# Fitting a minibinder to flavodoxin

This site on flavodoxin from Picosynechococcus sp. poses a mixed chemical problem. Acidic side chains, which are costly to strip of water, lie among aromatic rings and exposed loop backbone. A binder has to cover the nonpolar surfaces without leaving the polar groups short of partners.

Target sequence: SKIGLFFGTQTGNTEELAQAIQAAFGGSDIVELFDVAEVDIEALRDFDQLIIGCPTWNVGELQSDWEALYDDLDDVDFSGKTIAYFGAGDQVGYADNFQDAMGVLEEKITSLGGKTVGQWPTAGYDHSESKAERDGKFVGLAIDEDNQPELTAERIQAWVAQLKPAFGL

Starting minibinder: QDRLAKGFTEEFLLRRLEYLKGKLSEEELRKIVEEFRKLKMFKERRAFFYSLYDKYKKYYKFH

All structures and binding outcomes here are computed predictions, and none comes from an assay. Each step mutates the reference, meaning the best design so far, and is compared with it. Target residues are labelled as such; all others belong to the binder.

## Around the target's S64 to A68 stretch

Step 1. In a binder loop, F8 rests against target A68. What is the predicted effect of F8→N on binding?

Result: Negative. The mutant cannot be placed on the target with confidence, so its contacts are unknown. A small polar amide probably cannot replace the ring's nonpolar surface.

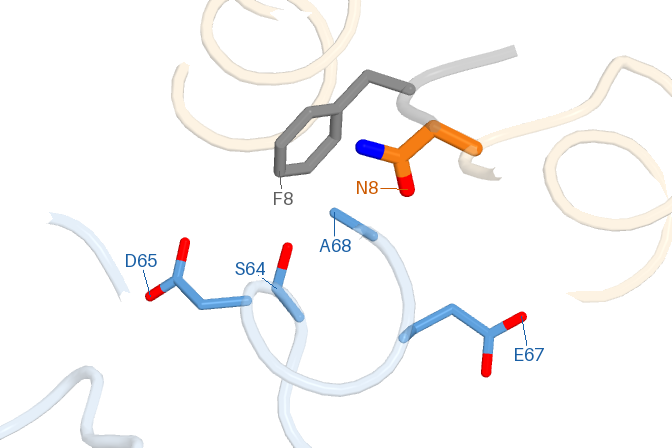
F8→N near target S64, D65, E67 and A68, with the old side chain gray, the new one orange and target residues blue. Dashes in these pictures mark polar contacts in a single prediction; only those that persist from model to model count as bonds in the text.

Step 2. Y50, in helix 3, lies against target Q10, W57 and D65 and hydrogen-bonds to target Q63 and D65. Could Y50→F cost the binder some grip?

Result: Probably yes, the predicted grip seems to loosen. F50 keeps only the contact with target Q10, which suggests that the missing hydroxyl helps seat the ring.

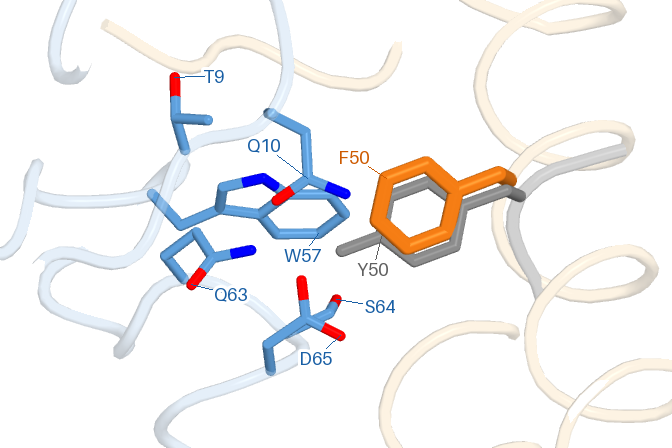
Y50→F beside target Q10, W57, Q63 and D65.

Step 3. F12, in helix 1, sits against target S64 and E67. Does F12→M make the binder stick better?

Result: Yes, predicted binding improves, and this design becomes the reference. M12 touches the same residues, while R16 stops packing against target E61. The contacts do not explain the gain, though a flexible chain may fit here more easily than a rigid ring.

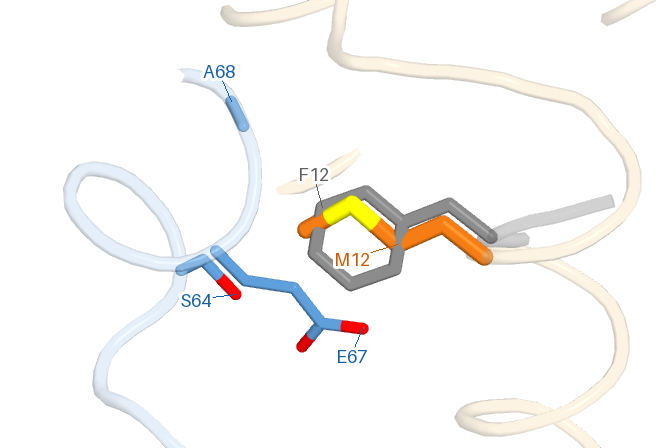
F12→M with target S64, E67 and A68.

## Helix 3 and the neighbouring loops

Step 4. Y60, in the binder's C-terminal loop, only grazes target N58. How does Y60→Q affect predicted binding?

Result: Negatively. Q60 is just as peripheral. Elsewhere K6 gains a salt bridge to target D75, but R16 and Y19 lose hydrogen bonds to target S64 and E61, respectively. Local contacts offer no explanation; perhaps the ring supports the binder's own shape.

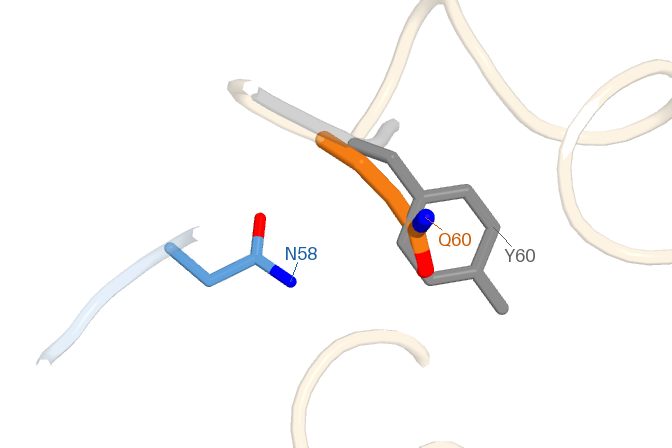
Y60→Q next to target N58.

Step 5. With M12 in place, Y50 packs against target Q10 and D65 and still hydrogen-bonds to target Q63 and D65. Could Y50→F weaken the hold in this setting?

Result: Yes, the modelled hold weakens. F50 again touches only target Q10, and R16 and Y53 lose their hydrogen bonds to target S64. Since the mutation removes only the hydroxyl, that group's bonds are the likely source of tyrosine's advantage.

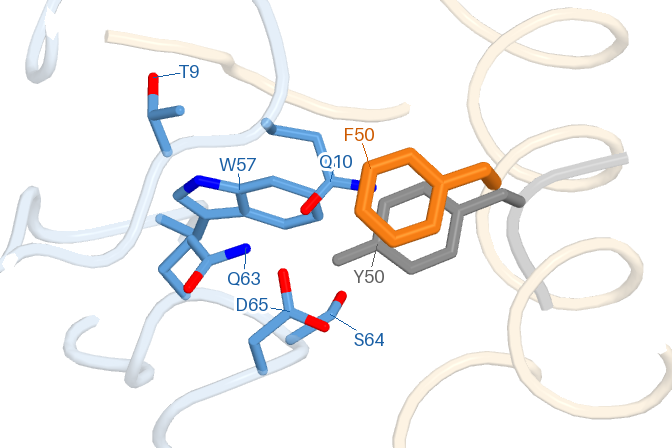
Y50→F among target Q10, Q63, S64 and D65.

Step 6. F8 touches target S64 and A68. The terminal H63 nestles against target T56, A88, G89, D90 and Y94, hydrogen-bonding to the target's T56 backbone and D146. Do F8→Y and H63→Y together improve binding?

Result: No, predicted binding is worse. Y8 adds hydrogen bonds to target S64 and D65. Y63 bonds to target T11 and the D90 backbone instead of histidine's partners, and R46 loses its salt bridge to target D65. The new bonds may not repay those displaced, but neither mutation can be blamed alone.

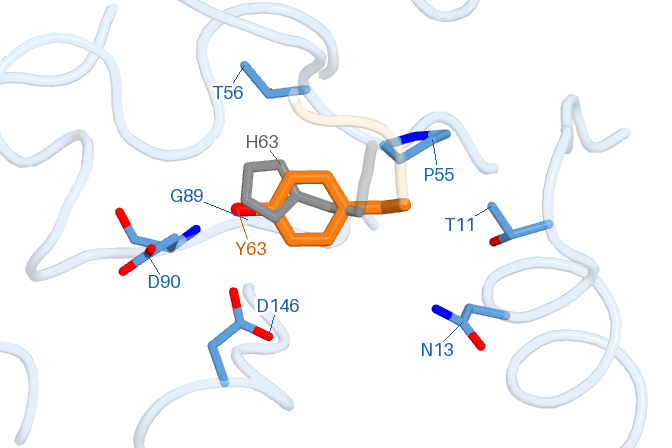
H63→Y with target T11, P55, T56, G89 and D90.

Step 7. R46, in helix 3, forms a salt bridge with target D65, while Y60 brushes target N58. What is the predicted effect of R46→H with Y60→L?

Result: Strongly negative. H46 touches target A37 and hydrogen-bonds to target D65, while L60 skims target W57 and N58. R16 loses hydrogen bonds to the target's L62 backbone and S64. Losing arginine's charge, losing the ring at 60, or both could be responsible.

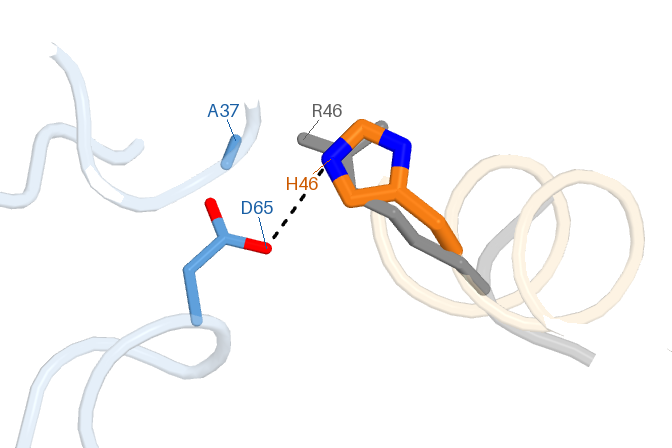
R46→H near target A37 and D65.

## The C-terminus and the target's loops

Step 8. The reference still ends in H63, bonded to the target's T56 backbone and D146. Could H63→P cost the binder some grip?

Result: No, the predicted grip tightens, and P63 joins M12 in the reference. Proline gives up those hydrogen bonds and lies against target T56, W57, A88 and G89, while K61 gains packing and a salt bridge with target D90. A compact nonpolar residue may suit this niche and let the lysine reach another acid.

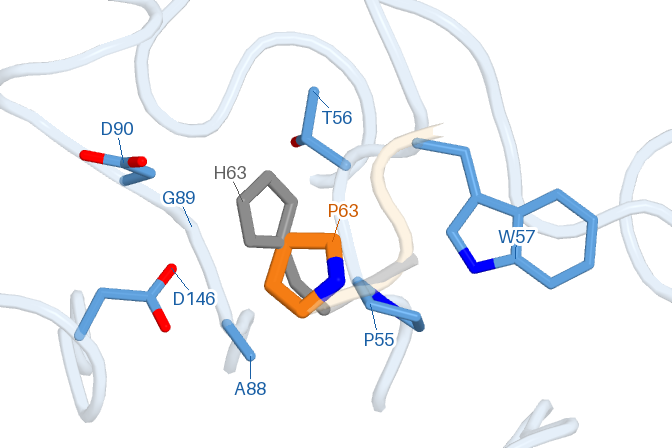
H63→P amid target T56, W57, A88, G89 and D90.

Step 9. P63 now covers target T56, W57, A88 and G89. Does P63→M make the binder stick better?

Result: No, computed binding stays roughly where it was, and the reference keeps proline. M63 leaves target W57, reaches target D90 and Y94, and bonds through its backbone to target N13. K61 stops packing against target D90, so gains and losses plausibly cancel.

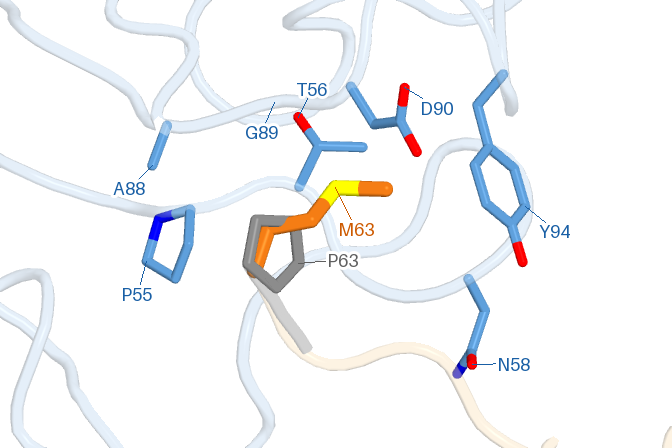
P63→M with target T56, A88, G89, D90 and Y94.

Step 10. Starting again from proline against target T56, W57, A88 and G89, what is the predicted effect of P63→W?

Result: Negative. W63 keeps those contacts, adds target D90 and Y94, and hydrogen-bonds to target D146. However, K61 loses both its packing and its salt bridge with target D90. The large ring may gain its contacts at a neighbour's expense.

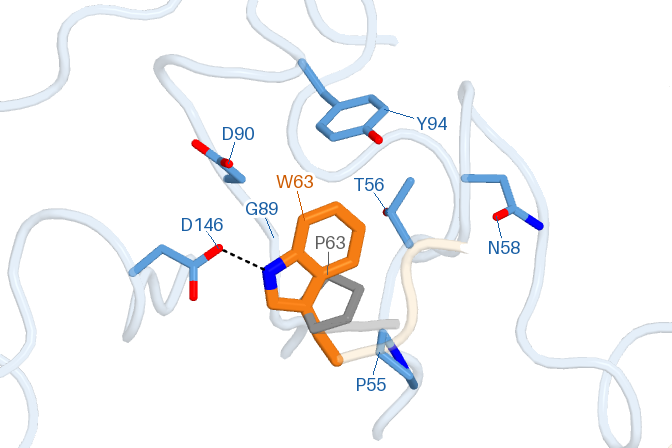
P63→W beside target T56, G89, D90, Y94 and D146.

## Helix 1 and the binder's two end loops

Step 11. F8 lies across target S64, D65 and A68, and F62, in the C-terminal loop, meets target W57. Could F8→L with F62→T loosen the grip?

Result: Yes, the predicted grip loosens greatly. L8 retains only target A68, while T62 still touches target W57. The R46 salt bridge to target D65 also disappears. Smaller side chains probably cover these surfaces less well, though their separate effects are unknown.

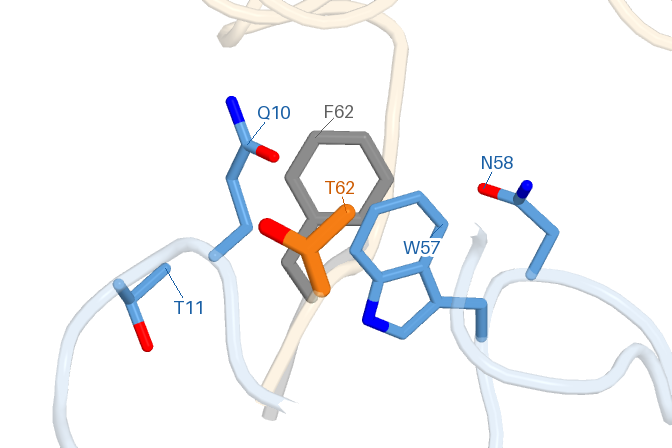
F62→T near target Q10, T11, W57 and N58.

Step 12. M12 touches target S64 and E67. K61 bonds through its backbone to target N58, lies against target D90 and Y94, and forms salt bridges with target D90 and D146. Do M12→R and K61→G help the binder stick?

Result: No, predicted binding is far worse, and no reliable bound arrangement emerges. Glycine removes a charge and frees the backbone, while arginine may fit poorly at 12. Either could contribute.

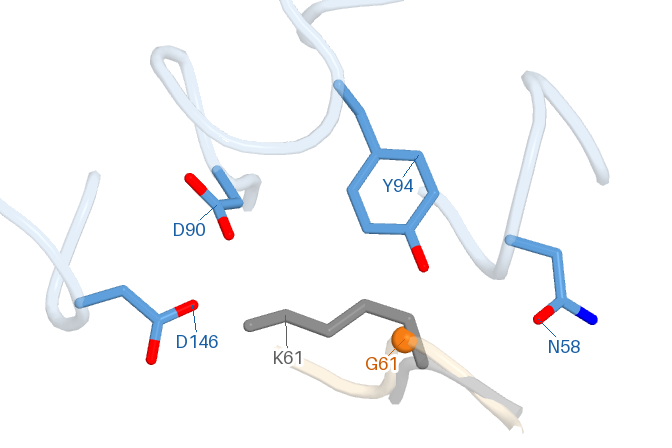
K61→G with target N58, D90, Y94 and D146.

Step 13. M12→F restores the starting residue where methionine meets target S64 and E67, now with P63 present. What is the predicted effect?

Result: Strongly negative. F12 keeps those partners and adds target A68, while F8 loses touch with target S64. The rings may compete for space. As in step 3, methionine is favored.

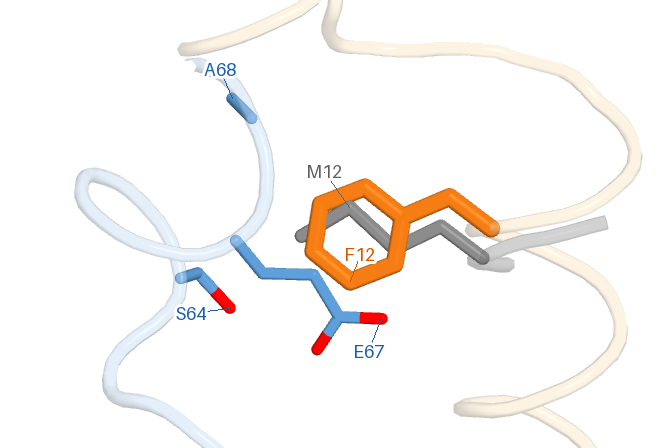
M12→F beside target S64, E67 and A68.

Step 14. R15, in helix 1, forms a salt bridge with target E67, and Y60 lightly touches target N58. Could R15→K with Y60→T cost some grip?

Result: Yes, the computed grip is far weaker, and the binder's placement is too uncertain to read contacts. Lysine keeps the charge but lacks arginine's reach and broad bonding group. Step 4 suggests that removing the ring at 60 could also hurt.

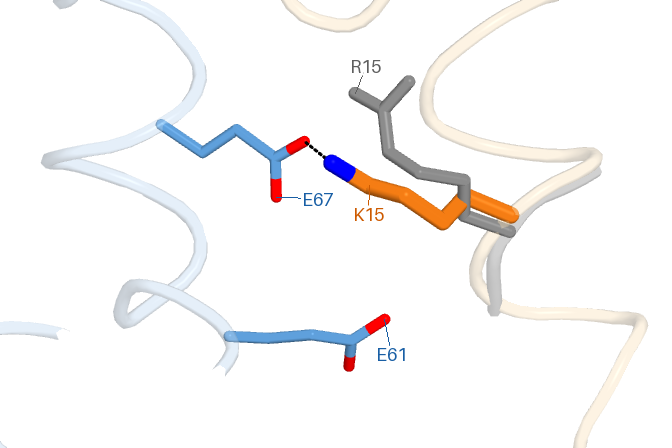
R15→K near target E61 and E67.

## Helix 3 beside target Q10 and W57

Step 15. Y53, in helix 3, rests on target W57 and S64 and hydrogen-bonds to the latter. Y60 still grazes target N58. Do Y53→Q and Y60→F make the binder stick better?

Result: Yes, predicted binding improves, and both enter the reference. Q53 stays against target W57 and hydrogen-bonds to target Q10, as the Y50 backbone now does too. F60 settles onto target N58, and R46 trades its salt bridge for a bond to the target's A37 backbone. Both the polar bonds and the closer ring may help; the credit cannot be divided.

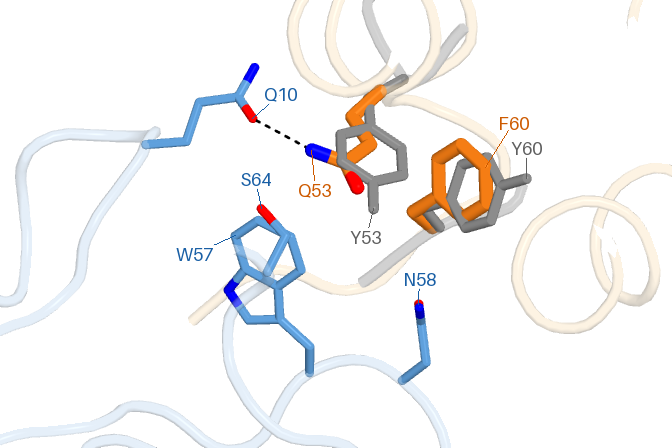
Y53→Q and Y60→F with target Q10, W57, N58 and S64.

Step 16. Q53 bonds to target Q10 and leans on target W57. What is the predicted effect of shortening it with Q53→N?

Result: Neutral, so Q53 stays. N53 gives up the packing but keeps the bond to target Q10 and adds one to target S64. Despite some rearranged contacts elsewhere, either amide appears adequate.

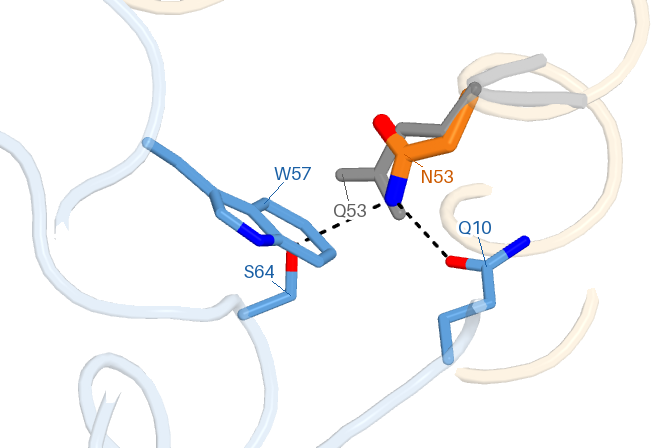
Q53→N beside target Q10, W57 and S64.

Step 17. Could Q53→S, which puts a small hydroxyl side chain where glutamine meets target Q10 and W57, cost the binder some grip?

Result: Yes, the predicted grip loosens. S53 hardly reaches either partner, and R16 loses its salt bridge to target E61. Serine is probably too short for the bond to target Q10 that both amides make.

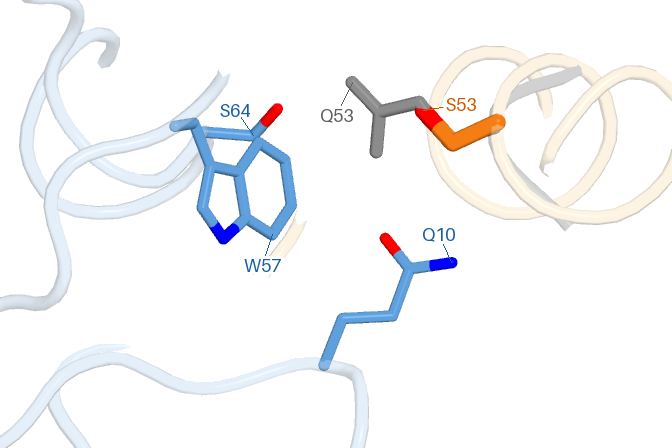
Q53→S with target Q10, W57 and S64.

## The whole interface

The best design is the reference from step 15, carrying F12→M, Y53→Q, Y60→F and H63→P. It is predicted to bind far better than the start, with a confidently modelled interface.

Final sequence: QDRLAKGFTEEMLLRRLEYLKGKLSEEELRKIVEEFRKLKMFKERRAFFYSLQDKYKKYFKFP

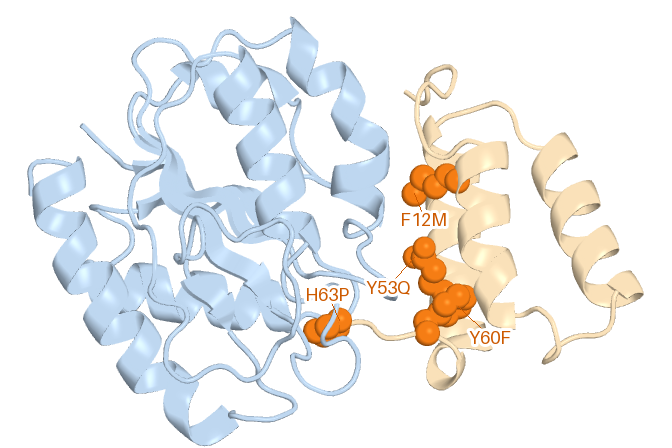
The final complex, with the target pale blue, the binder pale orange and side chains that differ from the start as orange spheres.

The predictions favor positive side chains facing the target's acids: R15 and R16 at target E67, R16 also at target E61, and K61 at target D90 and D146. Y19 and the K61 backbone engage the target loop around N58, and F62 covers target W57. These roles rest mainly on modelled contacts, since none of these binder residues is mutated alone.

Single mutations give firmer guidance. The predictions favor phenylalanine over asparagine at 8, flexible methionine at 12, the tyrosine hydroxyl at 50, an amide that reaches target Q10 at 53, and nonpolar proline or methionine at 63. An aromatic ring also appears preferable at 60, despite its modest contact.

They argue against phenylalanine at 12 or 50, serine at 53, glutamine at 60 and a bulky aromatic at 63, where extra contacts can come at the cost of a neighbouring salt bridge.